The starting design is a 123-residue nanobody, modelled with all three CDR loops against a YozE SAM-like domain-containing protein from Sphingomonadales. All structures and binding outcomes here are computed, and none has been measured.

Target sequence: MAFGRWLLAQRDRGDWIDGIADAARADRTFPKEGNPEAVRAHLRKQQADGDAFQAIDDAESDWQNYLR

Starting nanobody: QVQLVETGGGLVQAGGSLRLSCAASGSTSSIKIMGWFRQAPGKEREFVATIFRNFDYTYYADSVKGRFTISRDNGKNMVYLQMHSLKPEDTAIYYCAAGLGRRFLREEDYNYWGQGTQVTVSS

Folding the sequences together gives this model.
């Protein structure tokens, strides 16, 4: 499963990944088939806060554990 | 070191409204989350709501969704809990809490705690 699609499915985790997943679901331009770098590039275009990028780092780590 | 001070508690009739405030002072730059917990007599302290300091996300316990709204004013280091449609079951000591991490549902996710403010809802 692509990282973008995996992130769109995240909810009720109790951590800040919930926040970036909610934002992604509300964003019609979100790169659903993107890898983690595509998502970061998207967030850079939106001038996202540094905490959003740290949340993506956590999400990438969890996604990689999901794929193993 | 962070200090948290709650204000705005009191006695209110069922169906009423109340607004709690939490002022943070001290070394507040590392705070990532602020939230509210509550403890009713004879019960464990339970999560109510949380807000992130630096991006737009709020989370509510199911028992308060649609009735309570958490908000913040980062310039004043304030967090607020607006409570509407209050029920006797909302009677509790309400605690403001601040966390340095990225998890928010449990007491251990929060590093600093206020002394609490009493909210009493009469029928």
């Amino acid at each position: 499963m692509a990282f973008g699609r995996w992130l769109l499915a995240q909810r009720d985790r109790g951590d800040w990944i919930d926040g970036i997943a909610d934002a992604a679901r509300a964003d019609r331009t979100f790169p659903k088939e993107g890898n983690p770098e595509a998502v970061r590039a998207h967030l850079r275009k939106q001038q996202a806060d540094g905490d959003a990028f740290q949340a993506i780092d956590d999400a990438e780590s969890d996604w990689q554990n999901y794929l193993r | 070191q962070v200090q948290l001070v709650e204000t705005g508690g009191g006695l209110v009739q069922a169906g009423g409204s109340l607004r709690l405030s939490c002022a943070a002072s001290g070394s507040t730059s590392s705070i990532k989350i602020m939230g509210w917990f509550r403890q009713a007599p004879g019960k464990e302290r339970e999560f109510v709501a949380t807000i992130f300091r630096n991006f737009d996300y709020t989370y509510y316990a199911d028992s308060v969704k649609g009735r309570f709204t958490i908000s913040r004013d980062n310039g004043k280091n304030m967090v607020y809990l607006q409570m509407h449609s209050l029920k006797p079951e909302d009677t509790a000591i309400y605690y403001c809490a601040a966390g340095l991490g990225r998890r928010f549902l449990r007491e251990e996710d929060y590093n600093y705690w206020g002394q609490g403010t009493q909210v009493t809802v009469s029928s």

Numbering runs sequentially along each chain and follows no antibody scheme. In CDR1, Lys32 forms a salt bridge with target Asp51. In CDR2, Phe52 and Phe55 lie against target Trp16, Tyr57 covers the adjoining helix, and Asn54 and Tyr59 hydrogen-bond to target Asp51 and Asp12, respectively. In CDR3, Arg102 and Phe104 make backbone hydrogen bonds with target Trp16 and Gly14, and Leu105 touches that glycine.

In silico, Phe104 to Leu should lower affinity. Leucine keeps the backbone bond and the packing against target Gly14 and Asp15, so the contacts do not explain the loss.

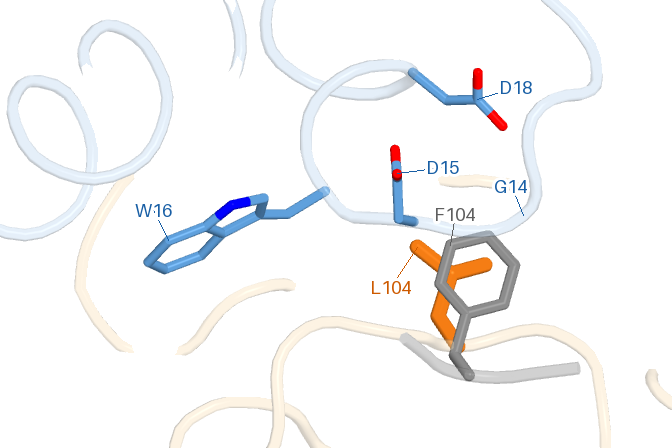
Phe104 (gray) to Leu (orange), with target Gly14, Asp15, Trp16 and Asp18 in blue. In every panel, a dashed line is a polar contact in that particular model; the discussion ignores those that don't recur across predictions.

If Tyr57 is changed to Arg, the nanobody is predicted to bind far worse. Tyrosine lies across target Asp18, Gly19 and Asp22, whereas the variant cannot be placed reliably. Despite the nearby acids, a flat ring over the glycine may matter more than positive charge.

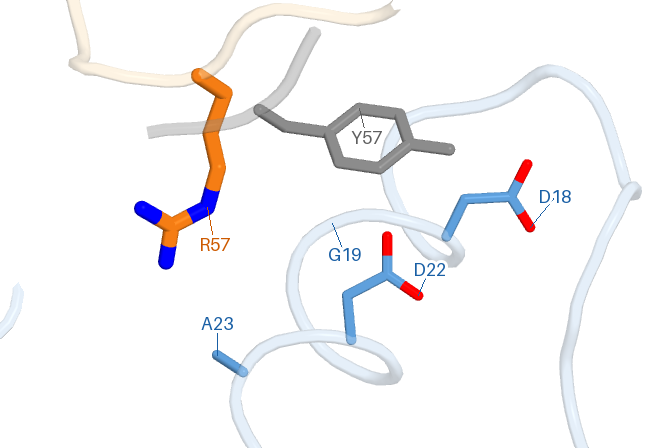
Tyr57 to Arg, with target Asp18, Gly19 and Asp22.

Arg103 to Asn ties with the starting design in predicted binding and is not kept. Both side chains only graze target Gly14 and Asp15, suggesting that this CDR3 position contributes little.

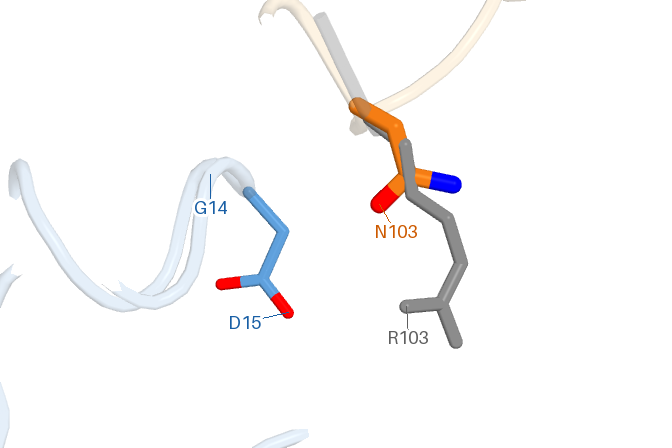
Arg103 to Asn, with target Gly14 and Asp15.

Calculations indicate that Phe104 to Arg strongly disfavors complex formation. Phenylalanine rests on target Gly14 and Asp15, but the variant finds no dependable binding mode. A long, charged side chain may fit this loop poorly.

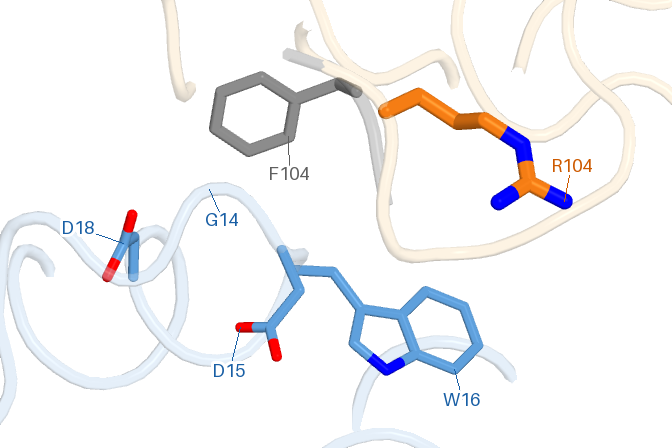
Phe104 to Arg, with target Gly14, Asp15 and Asp18.

Phe52 to Pro seems unfavorable to modelled binding. Proline still touches target Trp16, and binder Lys32 and Ile33 join it there, but Asn54 and Phe55 lose their hold on target Asp51. Proline's constrained backbone may reshape CDR2.

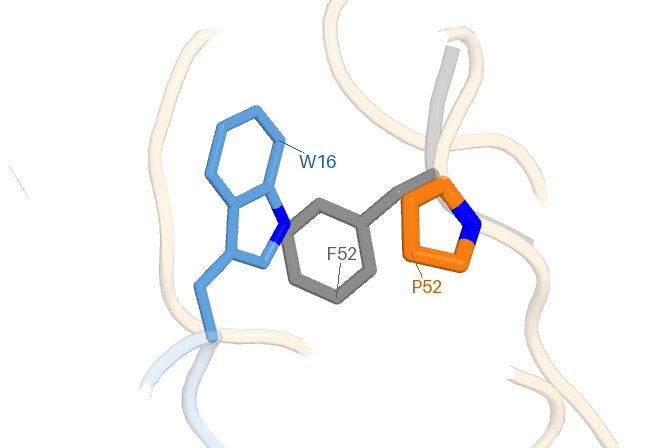
Phe52 to Pro, with target Trp16.

Predicted affinity following Phe55 to Asn and Tyr57 to Met decreases sharply. The two rings span target Trp16, Asp18, Gly19, Asp22 and Asp51, and without them the nanobody's placement is uncertain. Lost packing is plausible, although neither edit can be blamed alone.

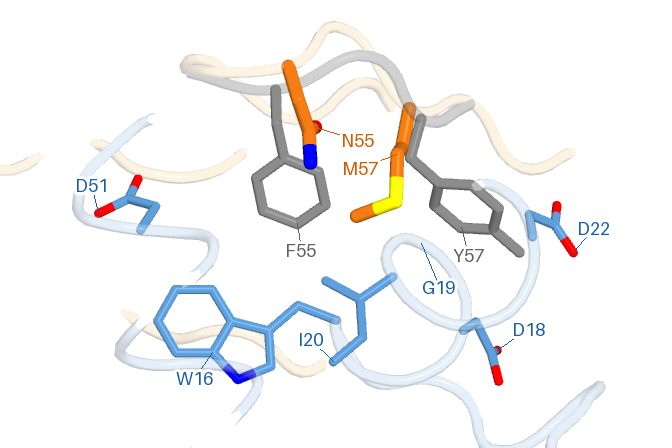
Phe55 to Asn and Tyr57 to Met, laid onto the earlier design's pose, with target Trp16, Gly19 and Asp22.

In silico, Thr28 to Ile with Arg102 to Pro should raise affinity, and this variant replaces the start as the best design so far. Position 28, in CDR1, has no lasting target contact in either form. Proline gives up the salt bridge to target Asp58 but keeps the backbone bond and packing with target Trp16, while binder Lys32 gains packing against target Asp51. Proline may stiffen CDR3, but the two contributions are not separated.

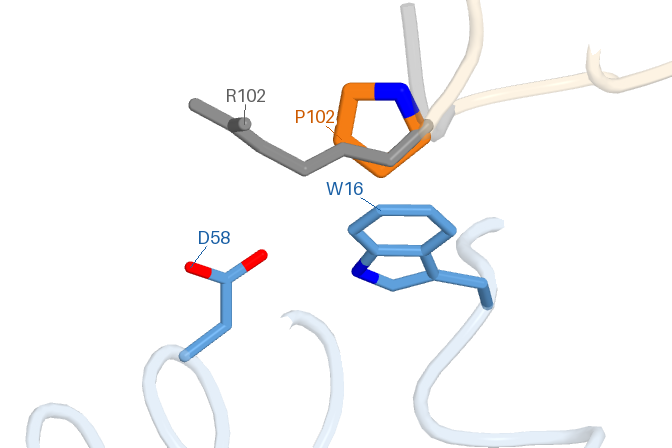
Arg102 to Pro, with target Trp16 and Asp58.

If Lys32 to Arg and Phe104 to Val are added, the nanobody is expected to bind about equally well, so the pair is not kept. Arginine preserves the salt bridge to target Asp51. Valine loses contact with target Asp15, while binder Tyr59 gains hydrogen bonds to that residue's backbone and to target Asp18. Gains and losses may cancel.

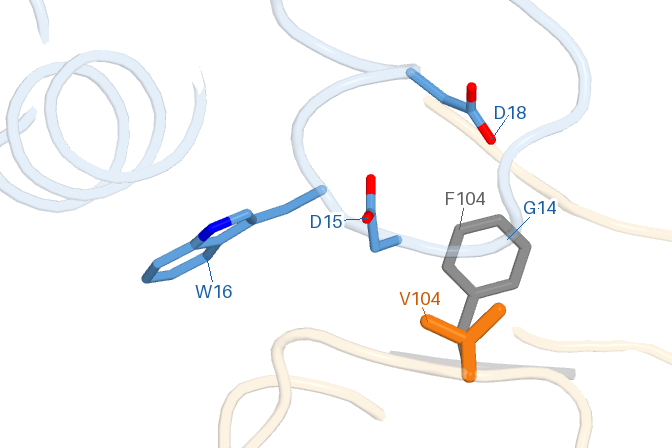
Phe104 to Val, with target Gly14, Asp15 and Asp18.

Between Phe52 to Tyr and the best design so far, the predicted advantage goes to the latter. Tyrosine stays against target Trp16 and adds a hydrogen bond to its backbone, which leaves the decline unexplained.

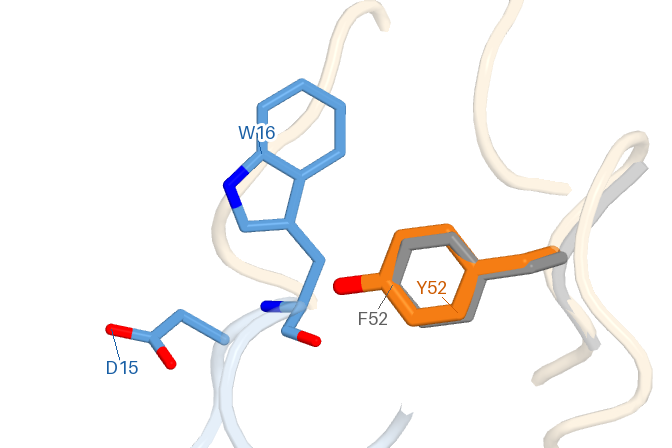
Phe52 to Tyr, with target Asp15 and Trp16.

Calculations indicate that Phe55 to Ile favors complex formation, and the edit is carried forward. Isoleucine retains contact with target Trp16, Gly19 and Asp51 and also reaches target Ala52. Its branched, nonpolar shape may fit better between these helical segments.

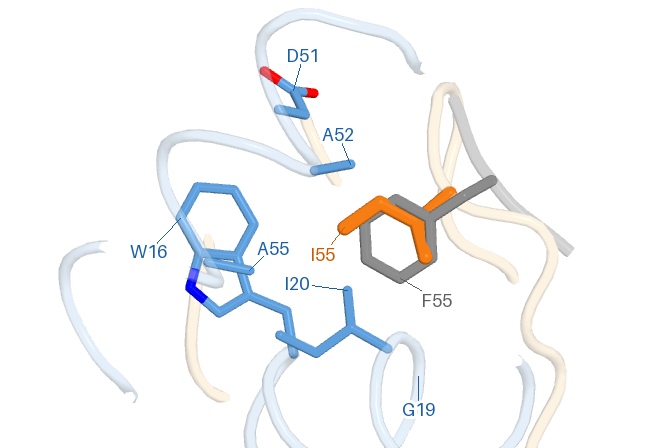
Phe55 to Ile, with target Trp16, Gly19, Asp51 and Ala52.

Tyr57 to Leu with Phe104 to Arg seems highly unfavorable to modelled binding. Leucine trades target Asp22 for Trp16. Arginine loses the backbone bond and only brushes target Gly14, from which binder Leu105 also withdraws. New backbone contacts made by binder Tyr59 apparently cannot compensate. Either edit could contribute, though Arg104 has already fared badly alone.

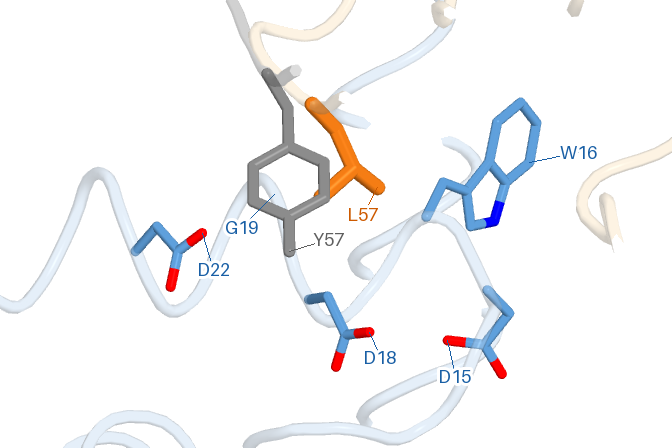
Tyr57 to Leu, with target Trp16, Asp18, Gly19 and Asp22.

Computed affinity following Lys32 to Arg is roughly maintained, and lysine stays. Both residues lie against target Trp16 and form a salt bridge with target Asp51, so either long, positive side chain appears adequate.

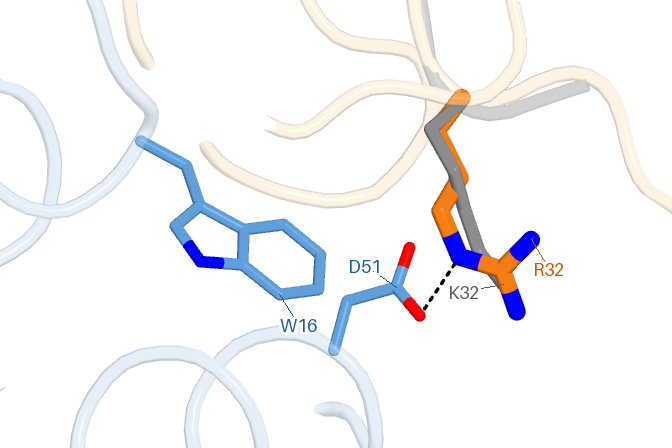
Lys32 to Arg, with target Trp16 and Asp51.

In silico, Phe52 to Trp with Phe104 to Met should greatly lower affinity. Position 52 still meets target Trp16, but methionine loses target Asp15, and binder Ile55 loses target Ala52. The larger ring may crowd CDR2, or methionine may fit poorly; this variant cannot distinguish the two.

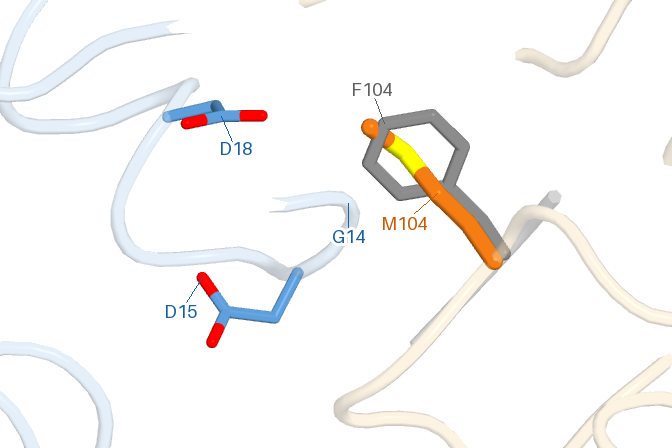
Phe104 to Met, with target Gly14, Asp15 and Asp18.

If Phe52 to Tyr is made again, now alongside Ile55, the nanobody is predicted to bind about equally well, and phenylalanine stays. Tyrosine again adds a bond to the backbone of target Trp16. It helps in neither background, perhaps because removing water from the hydroxyl costs at least as much as the bond returns.

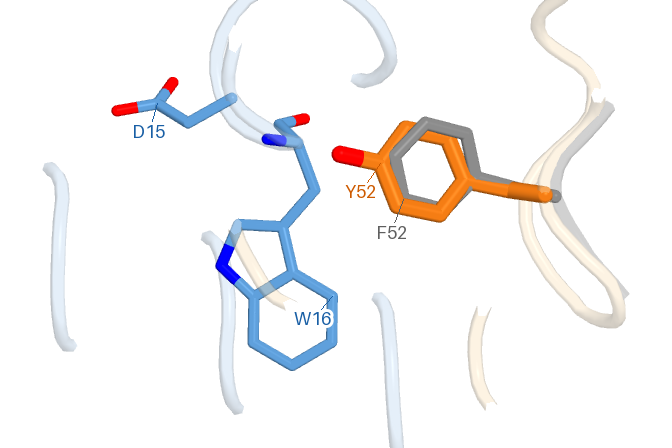
Phe52 to Tyr, with target Asp15 and Trp16.

Asn54 to His ties with the best design so far in computed binding and is not adopted. Histidine keeps the packing against target Asp49 and Asp51 but drops the hydrogen bond to the latter, suggesting that this bond is dispensable.

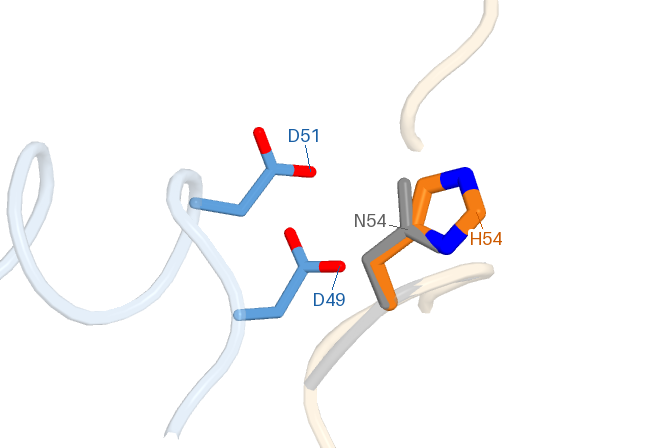
Asn54 to His, with target Asp49 and Asp51.

Calculations indicate that Pro102 to Ser is about neutral toward complex formation, so proline remains. Serine keeps the backbone bond and packing with target Trp16, although binder Lys32 loses its packing against target Asp51. Proline's rigidity therefore seems not to be essential.

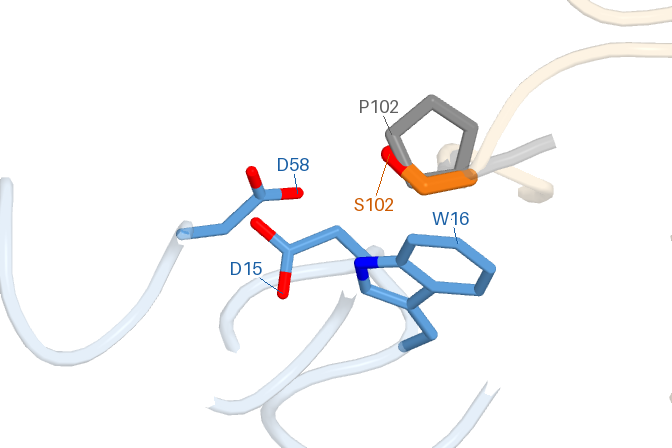
Pro102 to Ser, with target Asp15, Trp16 and Asp58.

Phe104 to Ile seems highly unfavorable to predicted binding. Isoleucine keeps the backbone bond and packing with target Gly14 and loses target Asp15, a small change that does not account for so large a drop.

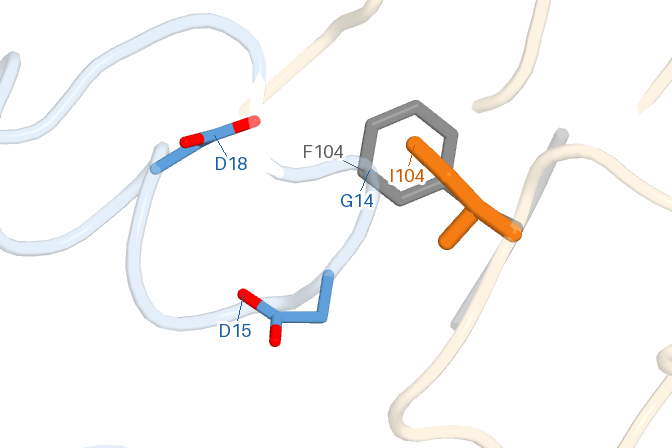
Phe104 to Ile, with target Gly14, Asp15 and Asp18.

Expected affinity following Pro102 to Leu and Phe104 to His decreases sharply. Both backbone bonds persist, leucine reaches target Asp51, and histidine hydrogen-bonds to target Asp18. However, binder Asn54 loses its contacts with target Asp49 and Asp51, so the pair may gain contacts in CDR3 by displacing part of CDR2.

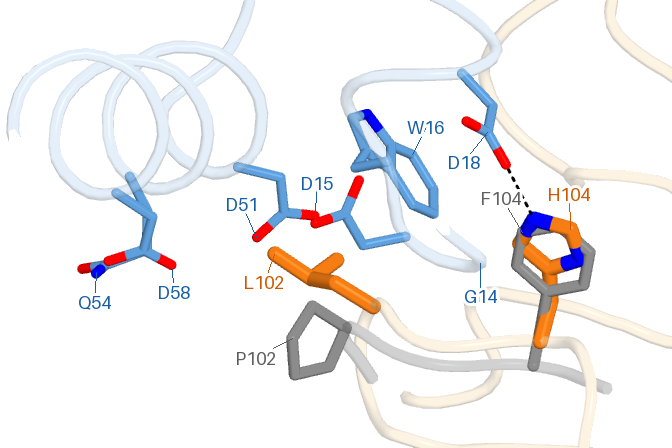
Pro102 to Leu and Phe104 to His, with target Gly14, Trp16, Asp18 and Asp51.

In silico, Phe104 to Val alone should raise affinity, and it is kept. Valine retains only the backbone bond to target Gly14, and binder Ile55 loses target Ala52. Meanwhile, binder Tyr59 settles against target Gly14 and hydrogen-bonds to target Asp18 and the Asp15 backbone. Valine, the smallest residue tried here, may leave room for this arrangement where even leucine and isoleucine do not. The same Tyr59 bonds bring no net gain in the earlier variant carrying Arg32 and Phe55, so the benefit appears to depend on context.

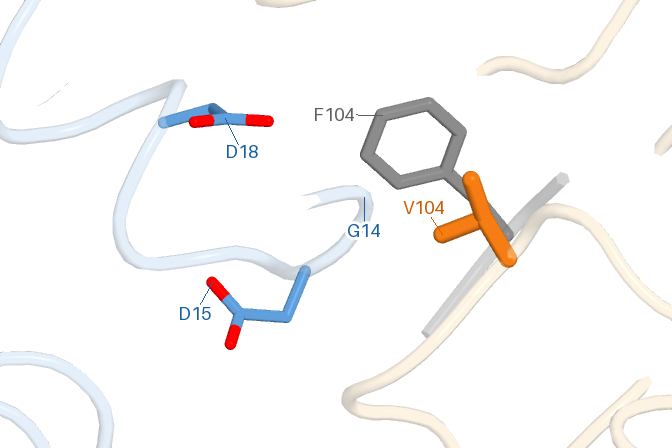
Phe104 to Val, with target Gly14, Asp15 and Asp18.

This last variant is the best overall, combining Thr28 to Ile, Phe55 to Ile, Arg102 to Pro and Phe104 to Val. It is predicted to bind far better than the start, and its interface is modelled with confidence.

Final nanobody: QVQLVETGGGLVQAGGSLRLSCAASGSISSIKIMGWFRQAPGKEREFVATIFRNIDYTYYADSVKGRFTISRDNGKNMVYLQMHSLKPEDTAIYYCAAGLGPRVLREEDYNYWGQGTQVTVSS

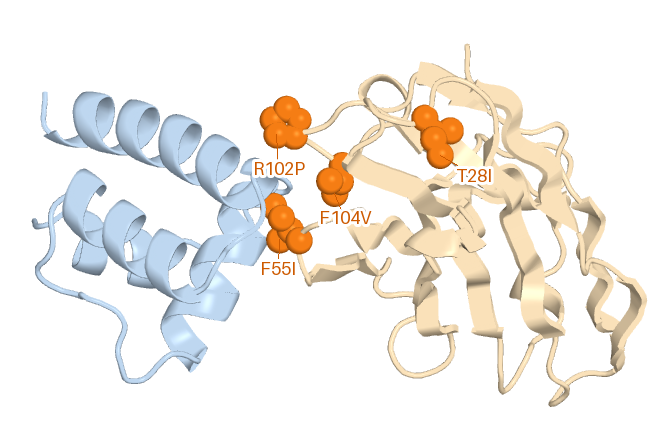
The final complex, with the target pale blue, the nanobody pale orange and side chains that differ from the start as orange spheres.

Against this target, the predictions favor a binder that surrounds target Trp16 with nonpolar surface and pairs its CDR3 backbone with target Gly14 and Trp16. In CDR2, they favor Phe52 against the tryptophan, a branched hydrophobic Ile55 between the helical segments, and the ring of Tyr57 over target Gly19. In CDR3, they favor compact residues: proline or serine at 102, and valine at 104, which appears to let binder Tyr59 bond to target Asp15 and Asp18. Lysine or arginine at binder position 32 complements target Asp51, while positions 54 and 103 each tolerate the one substitution tried.

The predictions disfavor proline at binder position 52, the tested replacements of Tyr57, and leucine, isoleucine or arginine at 104. Although the site is acidic, arginine at 57 or 104 sharply lowers predicted binding, and the extra hydrogen bond from Tyr52 brings no gain. Close fit appears to matter more here than added positive charge.